Client: What chemical problem does this site on the DUF4325 domain-containing protein pose for a nanobody?

Consultant: It is mostly loops, mixing glycines and nonpolar side chains with several glutamates. A binder must cover the greasy parts without stranding polar groups that lose their water.

Client: The target sequence is: MKQINIAEEYTITPGARYKKDGAFSGEDFREKYLEPLFVTGDKSKITIVLDGTMGYATSFLEESFGGLVRKFGDKYTNEEIFNRFIFISDEEPACIDEIKQYILEARYSK

The starting nanobody is: QVQLVETGGGLVQPGGSLRLSCTASGFTFSKRGMNWVRQAPGKGLEWLSGIRAKTGTAYYADSVKGRFTISRDNAKNTLYLQMNSLQPDDTAVYFCARGKVSADDPDRAYWGQGTQVTVSS

Computed backbone of the complex, before any changes:
Amino acid sequence: MKQINIAEEYTITPGARYKKDGAFSGEDFREKYLEPLFVTGDKSKITIVLDGTMGYATSFLEESFGGLVRKFGDKYTNEEIFNRFIFISDEEPACIDEIKQYILEARYSK
Amino acid sequence: QVQLVETGGGLVQPGGSLRLSCTASGFTFSKRGMNWVRQAPGKGLEWLSGIRAKTGTAYYADSVKGRFTISRDNAKNTLYLQMNSLQPDDTAVYFCARGKVSADDPDRAYWGQGTQVTVSS
């Protein structure tokens, strides 16, 4: 079982969308923590613990998770990408619905 | 309807102390992390401190670490900020907030009308 606790393993202050916009960006988190888990044939669930941070910008969440569709959408459907994850977000449950929307509405683009 | 009401501001002399309160309603306070932010005259918003819902773990910006203490009373739906060793550059409107306060999405955070803290001799 894979688990990523953002507050404990990455940062308590998630930043903006892109690495060029500052530290601890959604782009940076996606590249360092999420993309390496998308290995051909691995369908194991990934638990993401969102609790414990000072909060998330919409741009951080969209780039982190919607960006997976933009990166891997030639290999996986949006639903397959979303179904890799189990989200724990007791402090802000709406983040789960937002992430679902970001993943399902993102479009692959070469 | 989410409502956050800050109180406890006022005028203090340098070196003084104040305790701010924030009364919350319209959501399950005990399940939400909370923050304090401030806005000094002519400046942007500055995050000061946050506190987790479950563990009660507190976090601080370097500018206030050691001087300010965040706490919460879930039975009273109230968030607190104890401010010690206040200096003139702590003069600001202080807000409590639920969620990340950013220009990226103005509806993402809820925050109150604020309470004025003025540090002056």

How are mutants judged?

Consultant: Structures and outcomes alike are computed, so each verdict reflects a modelled interface and no laboratory measurement. Each mutant is built on and compared with the working design, the best so far. Numbering runs sequentially along each chain, with no antibody scheme.

Client: Take Asp104Tyr, in the binder's CDR3. What does the aspartate touch, and what happens?

Consultant: The starting nanobody cannot be placed reliably on the target, so its contacts are unknown. This mutant is predicted to bind worse. Its placement is also uncertain, leaving the cost of trading an acid for an aromatic ring unexplained.

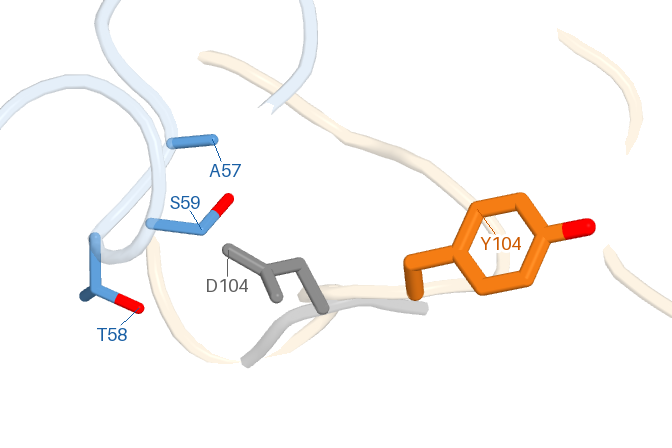
Asp104Tyr, with the old side chain gray, the new one orange, and target Ala57, Thr58 and Ser59 blue. In every panel, a dashed line is a polar contact in that particular model; the text goes by what most predictions agree on, which may be fewer bonds.

Client: What about reversing a CDR1 charge with Arg32Glu?

Consultant: That is expected to reduce affinity. Repulsion from the target's acidic residues is conceivable, but neither design has a dependable pose to support the idea.

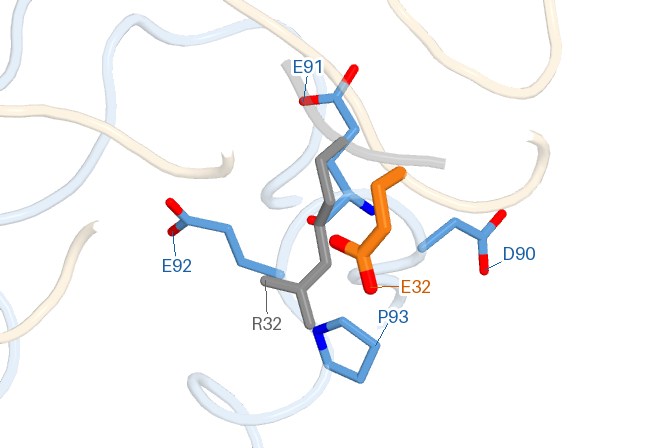
Arg32Glu with target Asp90, Glu91, Glu92 and Pro93.

Client: And a small, neutral residue there, Arg32Ser?

Consultant: Also a predicted loss, with no trustworthy contacts. Since serine is uncharged, repulsion cannot explain both results; the arginine itself may offer something.

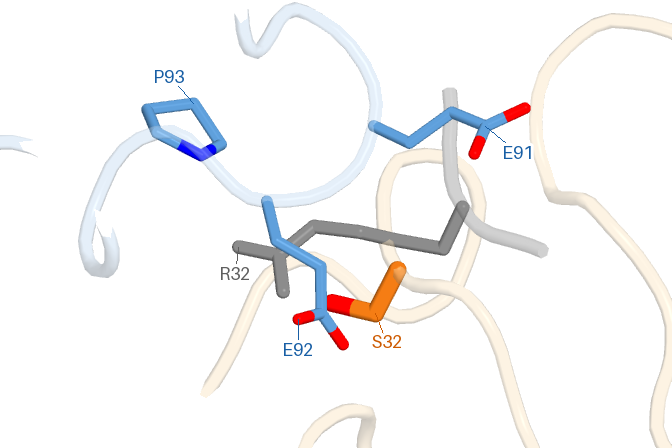
Arg32Ser with target Glu91, Glu92 and Pro93.

Client: How does Arg32Tyr + Tyr59Asn fare, adding a ring to CDR1 and removing one from CDR2?

Consultant: It is inferior by the score. The binding mode remains unresolved, and this comparison cannot divide the blame between the swaps.

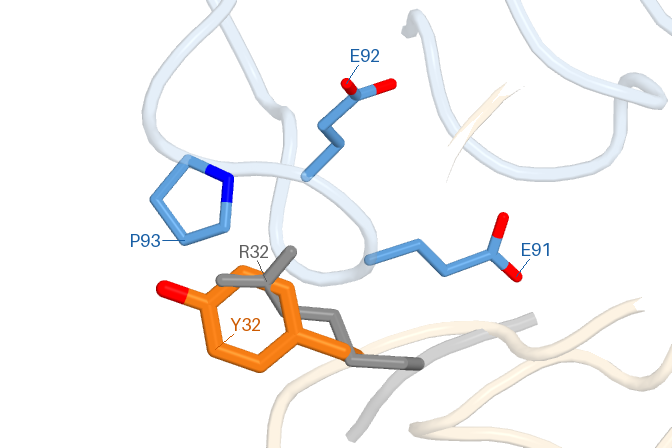
Arg32Tyr with target Glu91, Glu92 and Pro93.

Client: Arg108Val puts a short, branched hydrocarbon in place of a long cation in CDR3. What follows?

Consultant: Binding is predicted to be worse. Without a credible arrangement of the chains, I cannot tie that to a contact.

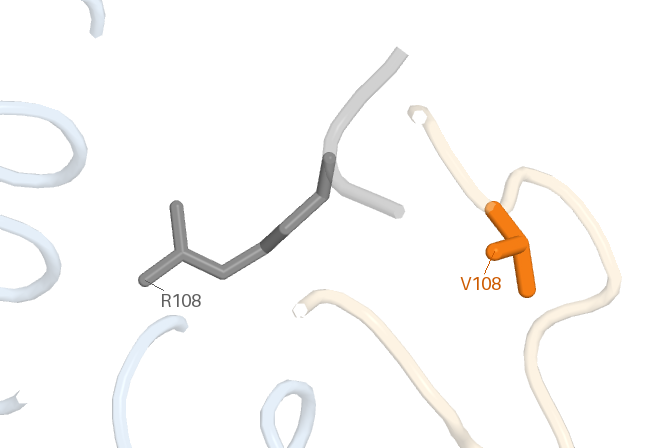
Arg108Val, with the old binder laid onto the new pose and no target residue near enough to draw.

Client: What of Arg52Gln + Gly99Glu, in CDR2 and CDR3 respectively?

Consultant: The pair is expected to reduce affinity, so the starting sequence is still the working design. Both swaps make the binder's net charge more negative, but the pose is too uncertain to show whether that matters.

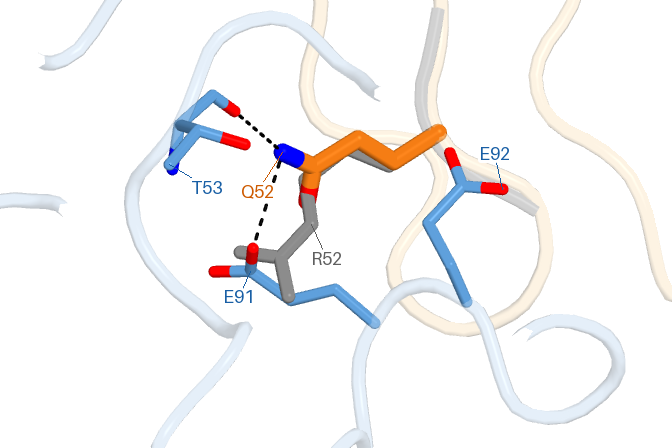
Arg52Gln with target Thr53, Glu91 and Glu92, the old binder laid onto the new pose.

Client: And Arg52Gln alone?

Consultant: It is predicted to bind better and becomes the working design. A credible pose emerges, with binder Gln52 resting against target Gly52. A shorter, neutral amide may fit beside that backbone more easily than arginine. This also implicates Gly99Glu in the previous loss, at least when the glutamine is present.

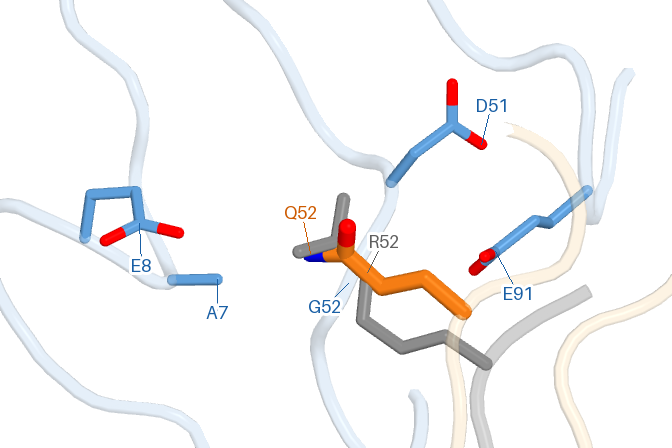
Arg52Gln with target Ala7, Glu8, Asp51, Gly52 and Glu91.

Client: What does Lys54Asp + Arg108Asn replace?

Consultant: Binder Lys54, in CDR2, only grazes target Asp90. Binder Arg108 hydrogen-bonds to the target's Tyr56 backbone, lies against its Thr58 and forms a salt bridge with its Glu98. The mutant shows a large predicted loss and no longer docks convincingly. Removing the arginine's network is a plausible cause, though a new acid near target Asp90 could contribute.

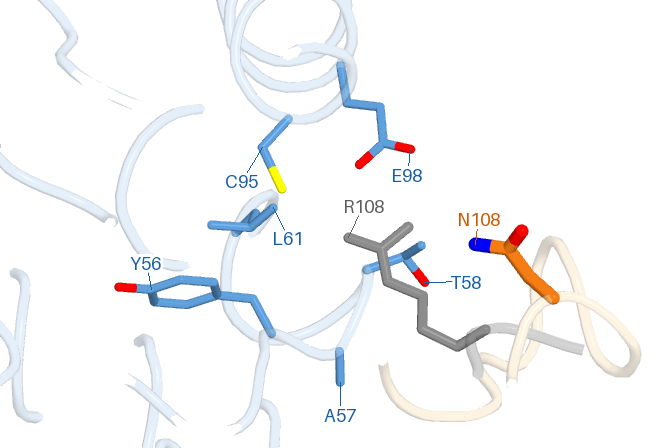
Arg108Asn, laid onto the earlier design's pose, with target Tyr56, Thr58, Leu61 and Glu98.

Client: What does Arg32Tyr do by itself in this working design?

Consultant: Here binder Arg32 leans on target Glu91 and hydrogen-bonds to its backbone. The swap is inferior by the score, and the pose becomes uncertain. With glutamate and serine also unfavorable earlier, I infer that a flexible cation suits this acidic loop.

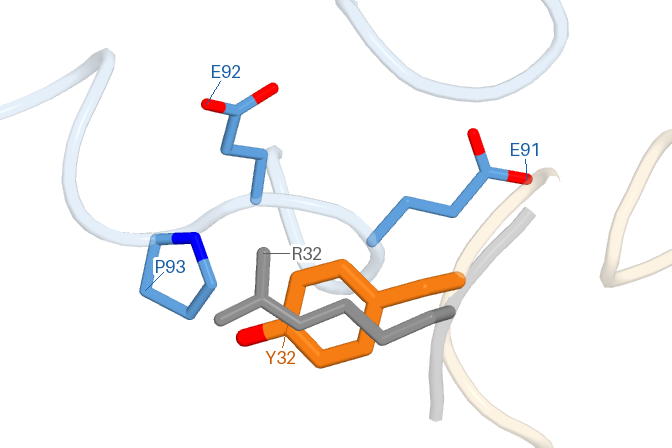
Arg32Tyr shown with target Glu91, Glu92 and Pro93.

Client: And Arg108Phe, replacing the arginine that meets target Tyr56, Thr58 and Glu98?

Consultant: It is predicted to bind far worse, with no reliable placement. Phenylalanine offers bulk, but its ring supplies neither the hydrogen bond nor the salt bridge. Valine and asparagine also lack arginine's reach and charge, so a need for those properties would fit all the swaps here.

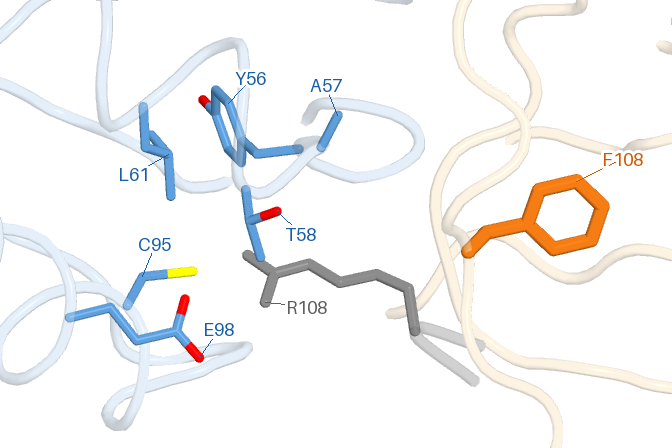
Arg108Phe with target Tyr56, Thr58, Leu61 and Glu98.

Client: Gly33Asn adds a side chain in CDR1. Does the glycine touch anything?

Consultant: Nothing consistently. The swap is expected to enhance affinity greatly, and it is carried forward. Binder Asn33 hydrogen-bonds to the target's Thr53 backbone and to its Glu91, while nestling against its Met54. An amide can both donate and accept hydrogen bonds, and this one probably fills an unused polar space. Elsewhere, binder Arg108 gains a salt bridge to target Glu92, while binder Gln52 loses its packing against target Gly52.

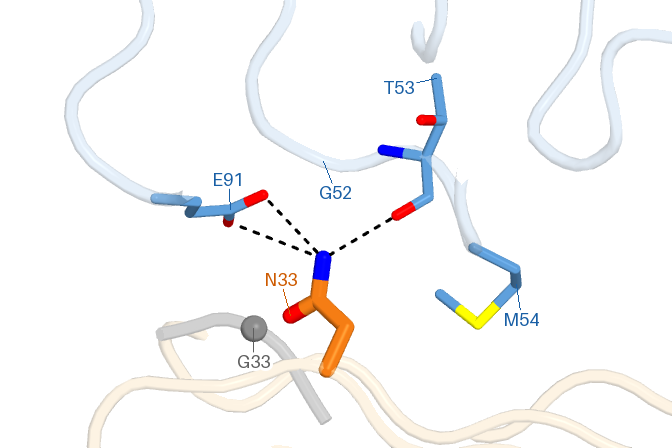
Gly33Asn with target Gly52, Thr53, Met54 and Glu91.

Client: What about Lys100Tyr + Asp105Gly, both in CDR3?

Consultant: Binder Lys100 hydrogen-bonds to the target's Pro14 backbone and lies along its Gly55, Tyr56 and Ala57. Binder Asp105 hydrogen-bonds to target Thr58 at both backbone and side chain. The pair is superior by the score and joins the working design.

Binder Tyr100 loses the lysine's hydrogen bond but keeps its packing and extends it to target Gly15. Binder Gly105 has no lasting contact, yet binder Asp107 now meets target Ala57 and bonds to the backbone of target Thr58. Broader packing or a rearranged loop could explain the gain; neither swap can take the credit alone.

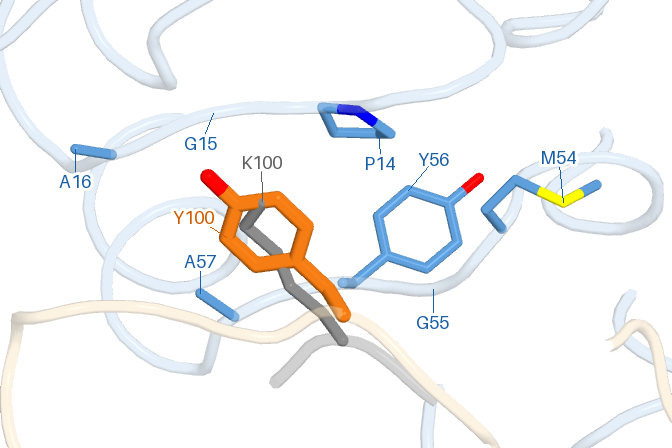
Lys100Tyr with target Pro14, Gly15, Gly55, Tyr56 and Ala57.

Client: How about Gln52Asn + Tyr59Leu in CDR2?

Consultant: By now binder Gln52 hydrogen-bonds to the backbone of target Gly52, and binder Tyr59 sits against target Ile12. Changing both brings a large predicted loss, and the pose is no longer dependable. Asparagine may be too short to make the bond, or leucine may cover the isoleucine less well than a broad ring. The two effects cannot be separated.

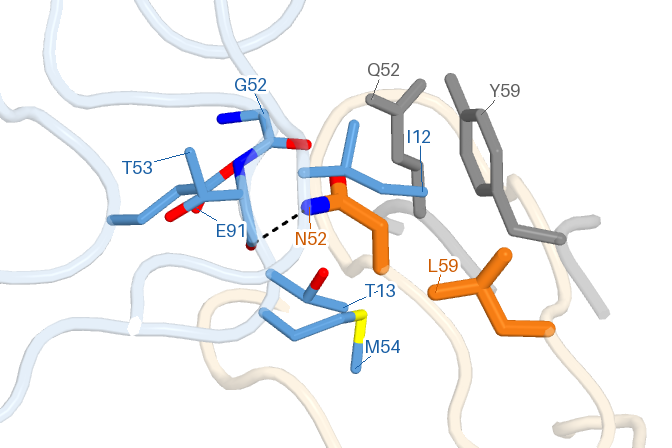
Gln52Asn + Tyr59Leu with target Ile12, Thr13, Gly52 and Met54.

Client: Gly56Leu adds a side chain in CDR2. What happens there?

Consultant: Binder Gly56 has no persistent partner on the target, and predicted binding is essentially unchanged. Leucine finds no partner either, which suggests the position lies outside the interface. The working design keeps glycine.

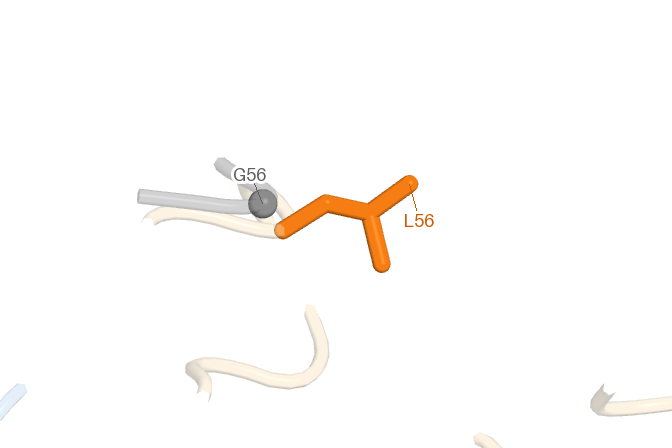
Gly56Leu, with no target residue near enough to draw.

Client: And Tyr100Gln, removing the ring that covers target Gly15, Gly55, Tyr56 and Ala57?

Consultant: It is about level by the score, so tyrosine stays. Binder Gln100 touches the target's Thr13 and Gly55, hydrogen-bonds to its Pro14 backbone, and makes a backbone-to-backbone bond with its Met54. Binder Ser102 now contacts target Ala16. Binder Asp104 bonds to the backbone of target Arg17 but also approaches the like charge of target Asp21. New polar contacts may offset that repulsion and the lost packing, so a ring appears dispensable here.

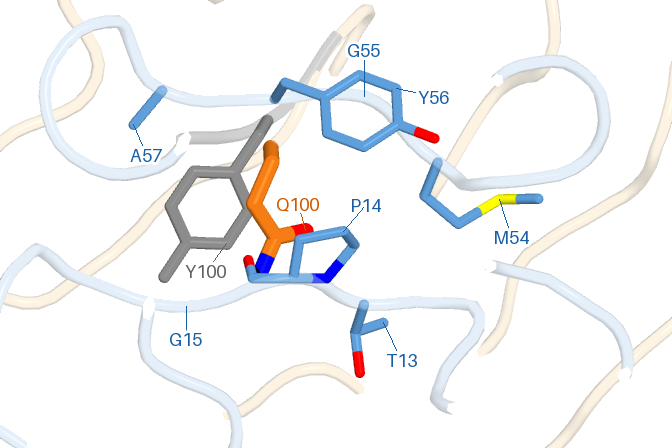
Tyr100Gln with target Thr13, Pro14, Gly15, Met54 and Gly55.

Client: What does Arg32Ala + Gln52Ser do?

Consultant: Binder Arg32 now just brushes target Glu91 and Glu92, while binder Gln52 holds its bond to the backbone of target Gly52. Shortening both is expected to reduce affinity sharply. Binder Ala32 makes no stable contact, and binder Ser52 only skims target Met54. The missing backbone bond is a likely factor, but the arginine's attraction to the acidic loop may count even without close contact.

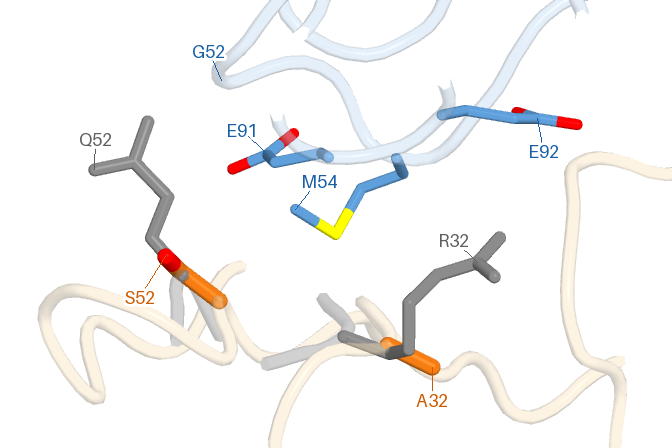
Arg32Ala + Gln52Ser with target Gly52, Met54, Glu91 and Glu92.

Client: Which design comes out best overall?

Consultant: The one carrying Gly33Asn + Arg52Gln + Lys100Tyr + Asp105Gly. It is predicted to bind far better than the start, with moderate confidence in the modelled interface.

Its sequence is: QVQLVETGGGLVQPGGSLRLSCTASGFTFSKRNMNWVRQAPGKGLEWLSGIQAKTGTAYYADSVKGRFTISRDNAKNTLYLQMNSLQPDDTAVYFCARGYVSADGPDRAYWGQGTQVTVSS

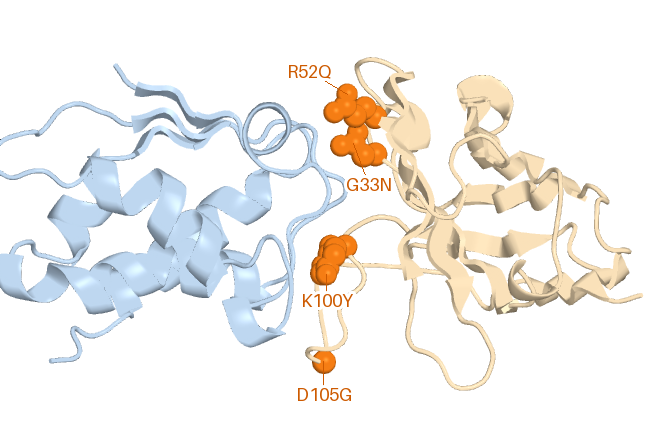
The whole final complex, with the target pale blue, the binder pale orange and side chains that differ from the start as orange spheres.

Client: So what does this target want from a binder?

Consultant: The predictions favor side chains that hydrogen-bond to its exposed loop backbone, with packing around them. Binder Asn33 and Gln52 supply neutral amides for target Thr53 and Gly52 respectively, and each has a predicted gain of its own. Binder Asn35 bonds to and rests against target Met54, although its importance is untested.

They also favor a long cation at binder position 108, where arginine bonds to the target's Tyr56 backbone, lies against its Thr58 and Leu61, and pairs with its Glu92 and Glu98. Next door, binder Asp107 engages target Ala57 and Thr58. Binder Tyr59 and framework Trp47 cover target Ile12, though no mutant isolates either. Binder position 100 accepts tyrosine or glutamine alongside Gly105, and leucine at binder position 56 adds nothing evident.

On the binder, the predictions argue against replacing Arg108 or Arg32, putting glutamate at position 99 or, more tentatively, tyrosine at 104. Shortening Gln52 also looks risky, although both mutants that do so carry a second swap.